Client: My target is a DUF1905 domain-containing protein from Herpetosiphon: MIIEITGPIWFWKGPAPWYFVTVPAEESSTIKAIAGLVTYGWGVIPAQVQIGKTRWSTSLIPKDGLYLVPIKKTIRLAEQLNEGDEVTLQLEIGE

My starting binder is a nanobody: QVQLVESGGGLVQPGRSLRLSCAASGYDDDFPYMAWYRQAPGKQRELVASITVLGTTYYADSVKGRFTISRDNGKNTVYLQMNSLKPEDTAVYYCNVDLSDYWGQGTQVTVSS

Structure prediction before any mutation:
């Protein structure tokens, strides 16, 4: 399943600082509907993510009824991404 | 390249405790998802506990209330505190980061009288 989302990169200071893009509610509901078919990580969803020409594997993190896409440092450097940047992501989940 | 080093295993009697550690290194500083798996002889590797970068934890039913997962942010280290150990907890314990295909050598936990 391939899903396209657009949204801003935001920073979470937490105990382990990280950068995310939030999957909007409609797309999050679509992912949740197939979660039992694609995850063995108790709600964490394995995904292939693409921004521009850069593609990587990650885990979608559930939070407050939505999913978060973690944006690794190596990806942010390769695509010259900063906090607040609006980005378009391709999410491939399952086959 | 990601490298995972598990430690803290051993031979203990039922009812005792162990604390496992896993140091993860590579060109990423932190991982958004860290987990402990275990594999007993002749069985498939199974998820035991996991923790996200947000601090959200998950546990297998067989270990709830006895095991506690934690992470040391900034060091890419995940821990598993294992209390009230039972013989059925006997396995090689592996850590994993970000649901990757990278695995360390594991650490043996043996619970026997």
């Amino acid at each position: 399943m391939i899903i396209e989302i657009t949204g801003p990169i935001w920073f979470w200071k937490g105990p382990a600082p990280w950068y995310f893009v939030t999957v909007p509610a409609e797309e999050s509901s679509t992912i949740k509907a197939i979660a039992g078919l694609v995850t063995y990580g108790w709600g964490v969803i394995p995904a292939q993510v693409q921004i521009g020409k850069t593609r990587w594997s990650t885990s979608l993190i559930p939070k407050d009824g939505l999913y978060l896409v973690p944006i690794k440092k190596t990806i942010r450097l390769a695509e010259q991404l900063n906090e607040g940047d609006e980005v378009t992501l391709q999410l491939e989940i399952g086959e | 390249q990601v490298q995972l080093v598990e430690s803290g295993g051993g031979l203990v009697q039922p009812g005792r405790s162990l604390r496992l550690s896993c140091a993860a290194s590579g060109y990423d500083d932190d991982f958004p998802y860290m987990a402990w798996y275990r594999q007993a002889p002749g069985k498939q590797r199974e998820l035991v506990a996991s923790i996200t970068v947000l601090g959200t934890t998950y546990y297998a039913d067989s270990v709830k209330g006895r095991f506690t997962i934690s992470r040391d942010n900034g060091k890419n280290t995940v821990y598993l505190q294992m209390n009230s150990l039972k013989p059925e907890d006997t396995a090689v314990y592996y850590c994993n980061v970000d649901l990757s295909d990278y695995w360390g050598q594991g650490t043996q936990v043996t619970v026997s009288s």

Where do they meet?

Consultant: Numbering each chain sequentially, binder P32, V53 and L54 cover a largely hydrophobic patch that includes target W12, W18, F20, I61 and P70. Binder Y33 rests on target V44 and S59, binder L47 and Y58 meet target W42, and binder D28 and D98 form salt bridges with target K72. All structures and outcomes here come from computed predictions, not measurements.

Client: Does D30V/Y58I/Y59K/L99V impair binding?

Consultant: Yes, predicted binding is impaired, so the start remains the running best. Binder D30, Y58 and L99 originally touch target W18, W42 and P46, respectively. The variant has no reliable pose, and no single substitution can be blamed.

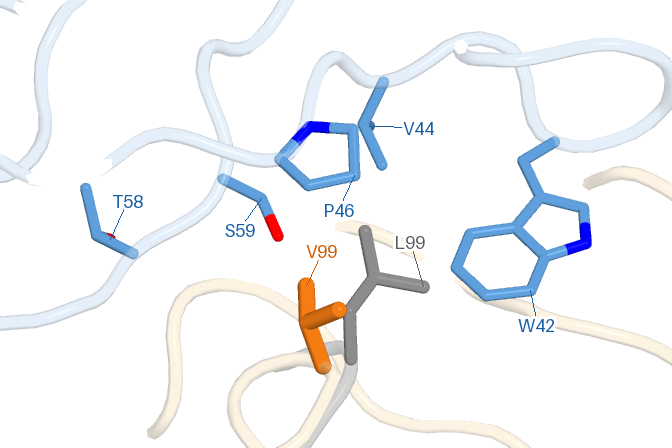
L99V near target V44 and P46, with the old side chain gray, the new one orange and target residues blue. These views use one predicted model apiece and draw its polar contacts as dashes; the description keeps to bonds found in a majority of the models.

Client: Is binding enhanced by F31L/P32I/V53T/Y59K?

Consultant: No, it is predicted to be diminished. In the running best, binder P32 sits against target W18 and P70, and binder V53 against target A16, W18 and F20. Reshaping this hydrophobic contact and adding a hydroxyl may be costly, but the variant cannot be placed with confidence.

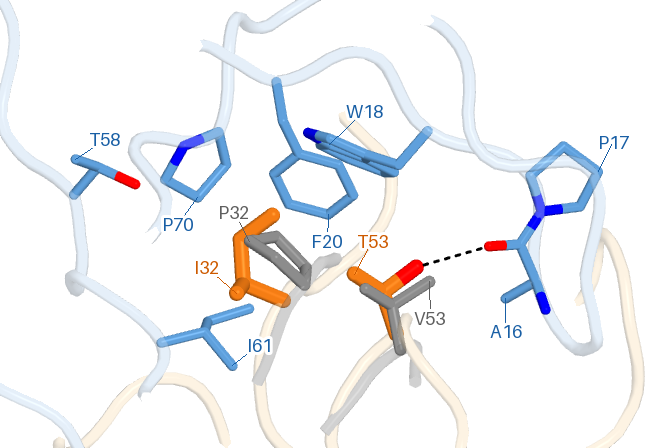
V53T and P32I near target W18, F20 and P70.

Client: Could V53W alone boost binding?

Consultant: No, it is expected to reduce binding sharply. Valine fits against target A16, W18 and F20, whereas tryptophan yields no dependable pose. I infer that there is too little room for its large ring.

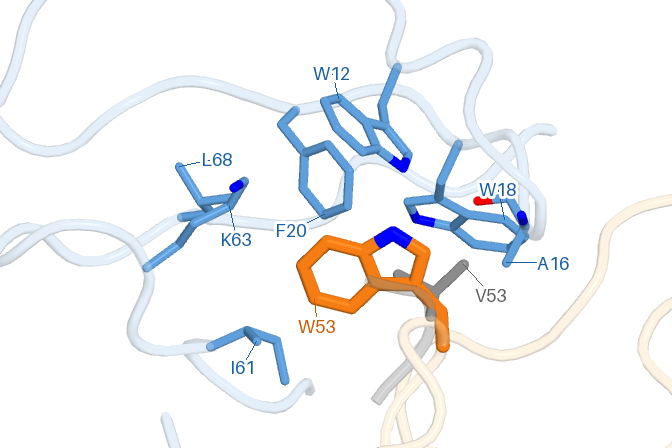
V53W beside target A16, W18 and F20.

Client: Does Y59D weaken binding?

Consultant: No, predicted binding looks unaffected, and the substitution is not kept. Neither side chain makes a steady target contact. Elsewhere, binder D28 picks up target T74, without evident benefit.

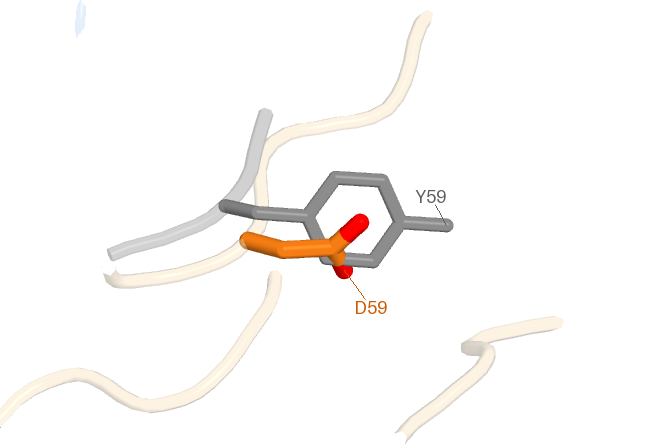
Y59D, with no target residue close enough to draw.

Client: Would Y27V/P32Y/L54F/D98L be expected to raise or lower binding?

Consultant: Lower it, most likely by a lot. Leucine cannot keep binder D98's salt bridge to target K72, and larger rings at binder 32 and 54 may crowd target W18 and F20. Without a trustworthy pose, both explanations are tentative.

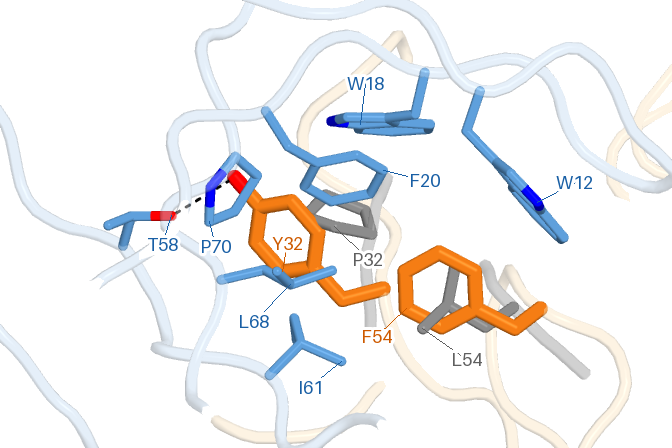
L54F and P32Y near target W12, W18, F20 and P70.

Client: How does P32V/T52F/Y58F/Y59L fare against the running best?

Consultant: It fares far worse in the predictions. Beforehand, binder P32 contacts target W18 and P70, binder T52 meets target I61, and binder Y58 meets target W42. No convincing arrangement emerges afterward, so the contacts cannot identify the cause.

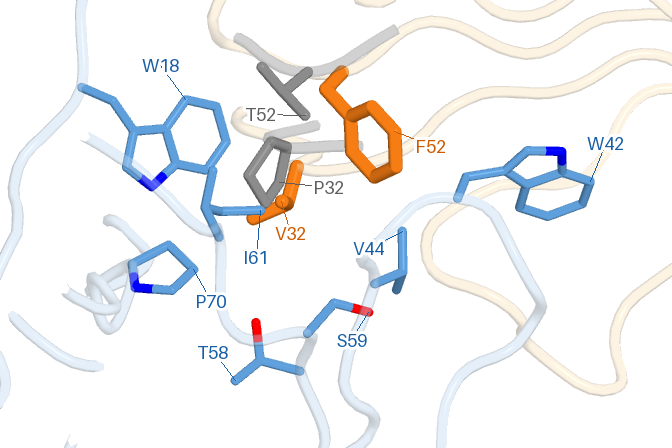
P32V and T52F near target W18, I61 and P70.

Client: Does Y33K/Y59L/D98N/L99W impair binding?

Consultant: Yes, modelled binding is severely impaired. This round removes an aromatic ring from target V44, takes away a charge paired with target K72 and adds bulk beside target P46. Any of these could matter, and the new pose is uncertain.

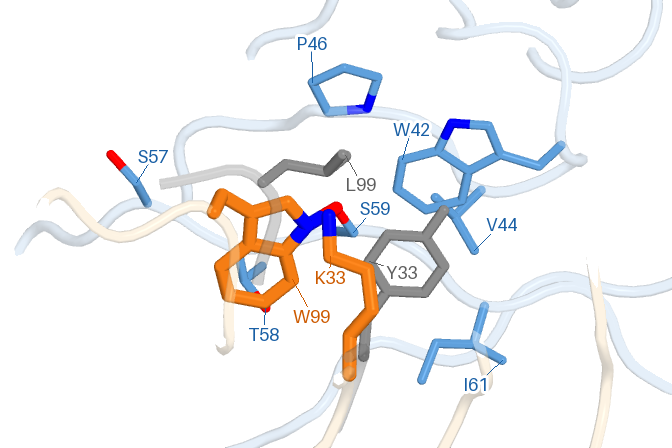
L99W and Y33K near target V44, P46 and S59.

Client: Is binding enhanced by L54I?

Consultant: No, it is predicted to be essentially unaltered, so L54 stays. Isoleucine touches the same target residues, W12, F20, I61 and K63, suggesting that this patch accepts either branching pattern in an aliphatic side chain of this size.

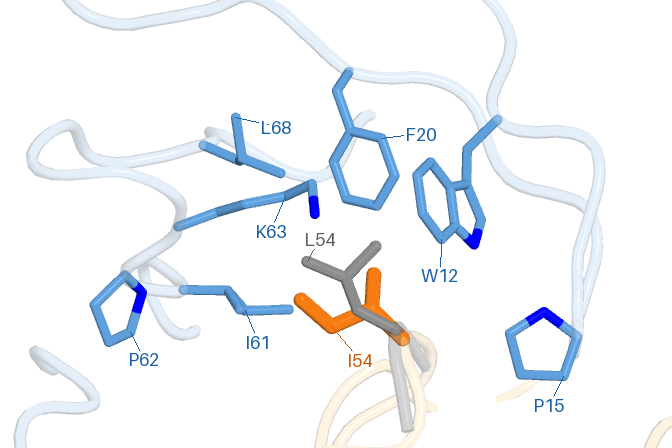
L54I among target W12, F20, I61 and K63.

Client: Could Y58G boost binding?

Consultant: Yes, it is predicted to, and this becomes the running best. Tyrosine lies against target W42, which glycine only grazes. Binder Y33 gains contact with target Y40, while binder L99 loses target P46. Removing the ring may let the binder settle more favorably, though the contacts alone do not explain the gain.

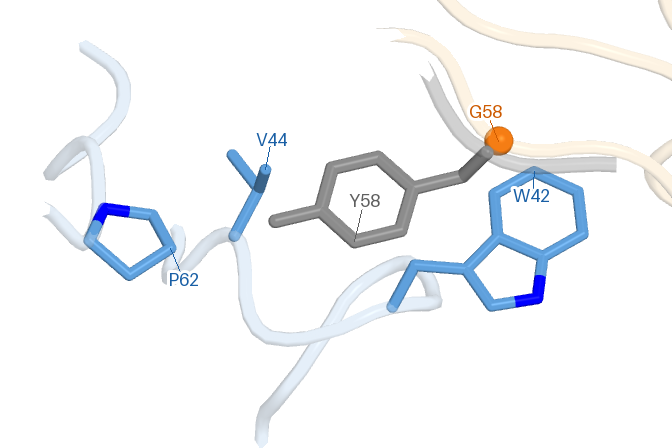
Y58G near target W42, V44 and P62.

Client: On that background, does D29A weaken binding?

Consultant: No, it strengthens predicted binding and is carried forward with Y58G. Binder D29 touches target K72 and hydrogen-bonds to target T74, whereas alanine makes no steady contact. Neighboring binder D28 takes over, with a salt bridge to K72 and a hydrogen bond to T74. The adjacent aspartates may be competing for one site that D28 serves better.

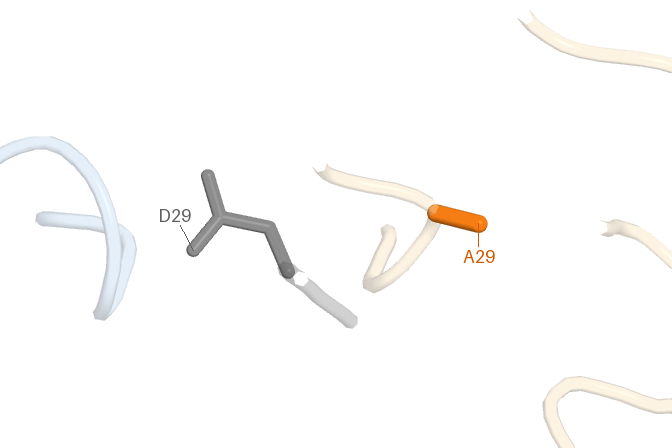
D29A, with the old binder laid onto the new pose and no target residue close enough to draw.

Client: Would P32M be expected to raise or lower binding?

Consultant: Lower it, most likely steeply. Proline nestles against target W18 and P70, while methionine leaves no reliable pose. Proline's compact ring suits an aromatic face and restrains the backbone, so its loss may disturb both packing and CDR1 shape.

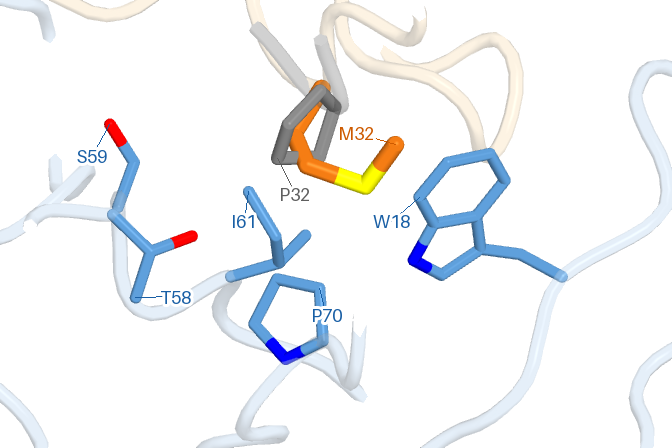
P32M beside target W18 and P70.

Client: How does P32F/Y33S/G58I/Y59V fare?

Consultant: It is computed to fare far worse, with no settled placement. Binder Y33 in the running best hydrogen-bonds to the target G41 backbone and touches target V44, a reach serine probably lacks. The proline is also lost, so the cause is not isolated.

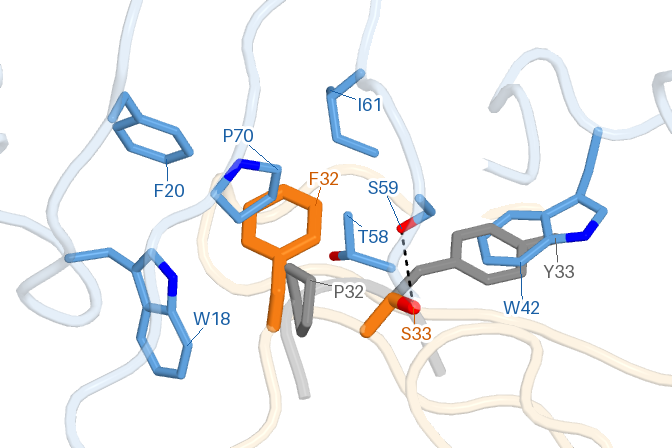
P32F and Y33S near target W18, W42, S59 and P70.

Client: Does L54F alone impair binding?

Consultant: Yes, predicted binding is impaired. Both side chains contact target W12, F20, I61, K63 and L68, so lost partners do not explain it. The larger, flat ring may simply fit less comfortably.

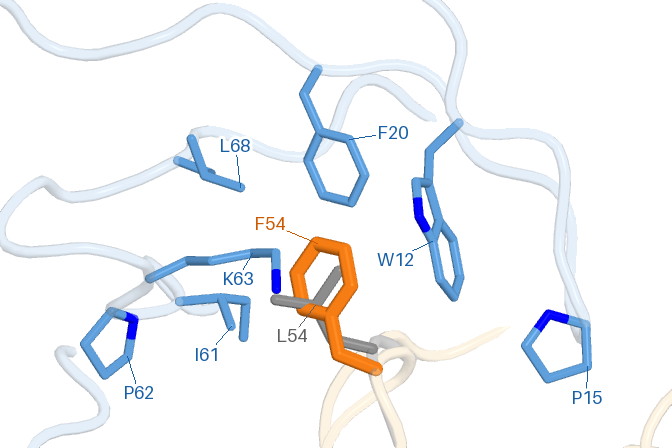
L54F among target W12, F20, I61, K63 and L68.

Client: Is binding enhanced by D98Y?

Consultant: No, it is diminished in the model. Binder D98 now touches target T58 and hydrogen-bonds to target S59. Tyrosine trades these for target Y40 and S57. Binder Y33 also gains target Y40, while binder L54 loses target L68. The new packing apparently fails to repay the lost hydrogen bond and contacts.

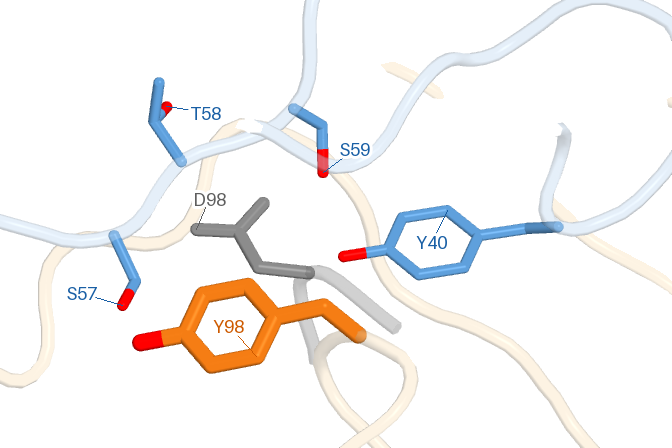
D98Y near target Y40, S57, T58 and S59.

Client: Could L54S boost binding?

Consultant: No, a large reduction is predicted. Serine only brushes target W12, I61 and K63, and no longer reaches F20 or L68. Binder Y27 and D98 also lose their packing against target T74 and T58, respectively. A small polar side chain probably leaves the hydrophobic patch underfilled.

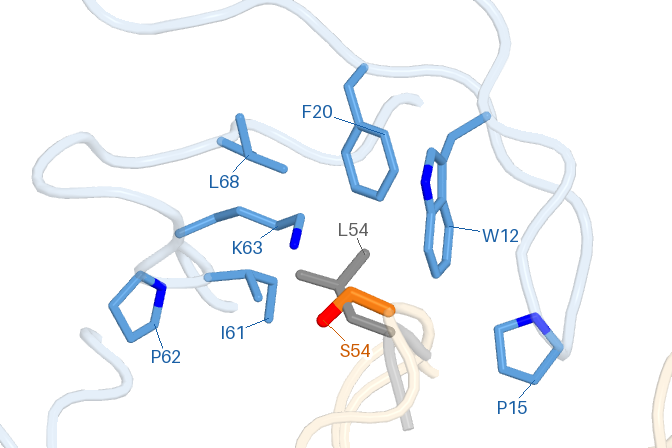
L54S among target W12, F20, I61 and K63.

Client: Does Y33L/T56S/G58Y/S100Y weaken binding?

Consultant: Yes, it is predicted to. Binder L33 meets target W42, giving up tyrosine's hydrogen bond to target G41 and contact with V44. Binder Y58 returns to W42, binder Y100 hydrogen-bonds to the target S57 backbone, and binder 56 stays out of steady contact. Losing Y33 or restoring Y58 could outweigh the additions, but this round cannot separate them.

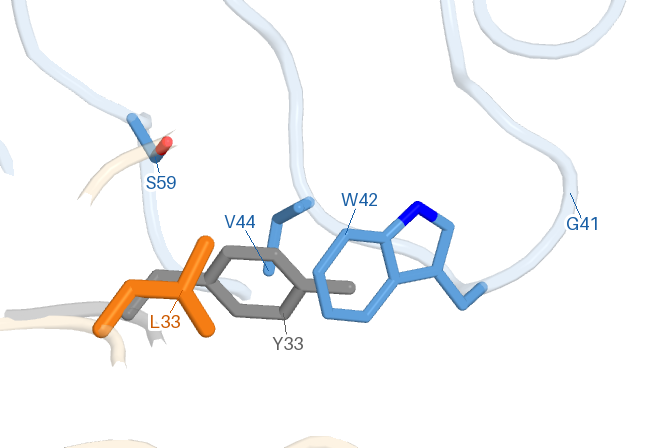
Y33L near target G41, W42, V44 and S59.

Client: Would T52D/G55F/G58K/L99F be expected to raise or lower binding?

Consultant: Raise it, most likely, and all four join the running best. Binder F55 covers target P15 and A16, where glycine only skims P15. Binder K58 lies along target W42 and hydrogen-bonds to its backbone. Binder F99 keeps leucine's current partners, target V44 and P46, and adds Y40 and G41, while binder D52 retains target I61.

Elsewhere, binder Y37 gains target Y40 and binder V53 loses target A16. Broader packing and the new hydrogen bond plausibly help, but no substitution earns the credit alone.

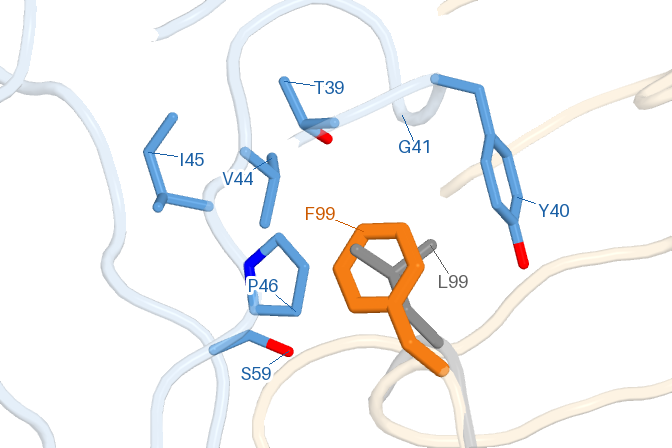
L99F near target Y40, G41, V44 and P46.

Client: How does K58Y fare against that running best?

Consultant: It fares far worse in the predictions, so K58 stays. Tyrosine still touches target W42 but lacks lysine's hydrogen bond to its backbone. Binder Y33 loses its bond to target G41, and binder Y37 and S50 lose target Y40 and W42, respectively. Lysine's flexible stem and terminal amine seem to suit this spot, whereas a rigid ring may displace neighboring contacts, consistent with Y58G.

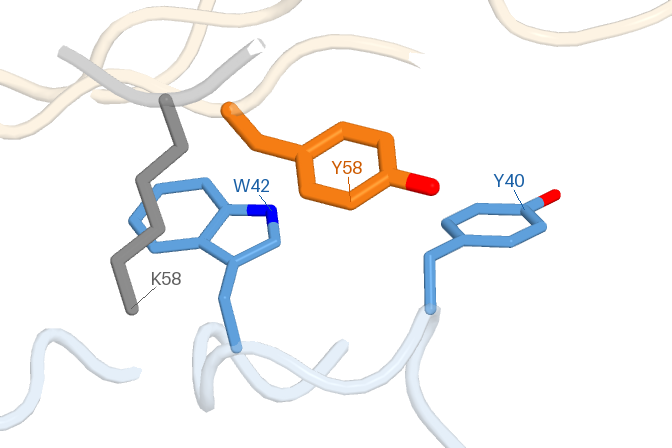
K58Y beside target Y40 and W42.

Client: Which design is best overall?

Consultant: The one carrying D29A/T52D/G55F/Y58K/L99F relative to the start. Its predicted binding is far better, though the modelled interface is only moderately confident. Its sequence is: QVQLVESGGGLVQPGRSLRLSCAASGYDADFPYMAWYRQAPGKQRELVASIDVLFTTKYADSVKGRFTISRDNGKNTVYLQMNSLKPEDTAVYYCNVDFSDYWGQGTQVTVSS

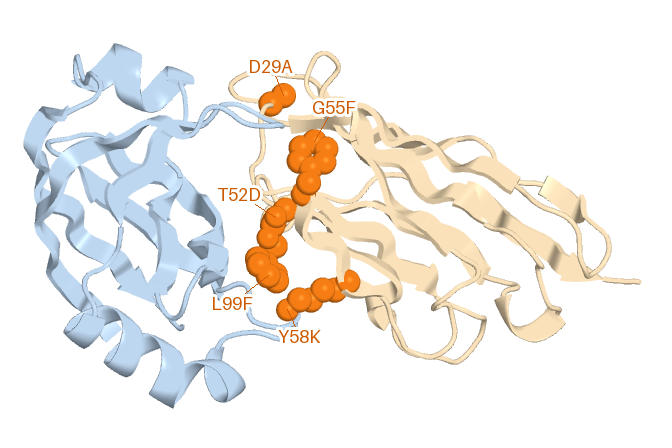
The whole final complex, with the target pale blue, the binder pale orange and side chains that differ from the start as orange spheres.

Client: What does this target want from a binder?

Consultant: The predictions favor closely sized nonpolar side chains on the aromatic patch: binder P32 against target W18 and P70, compact binder V53 against target W18 and F20, and leucine or isoleucine at binder 54 against target W12, F20 and I61.

Around that core, they favor well-placed polar groups: binder D28 at target K72 and T74 with alanine at binder 29, binder D98 at target S59, and binder K58 at the target W42 backbone. Binder Y33 near target G41, F55 over target P15 and A16, and F99 by target Y40 and P46 also appear useful, though that evidence comes only from combined substitutions.

At the binder's own positions, the predictions argue against replacing P32, and against tryptophan at 53, phenylalanine or serine at 54, and tyrosine at 58 or 98.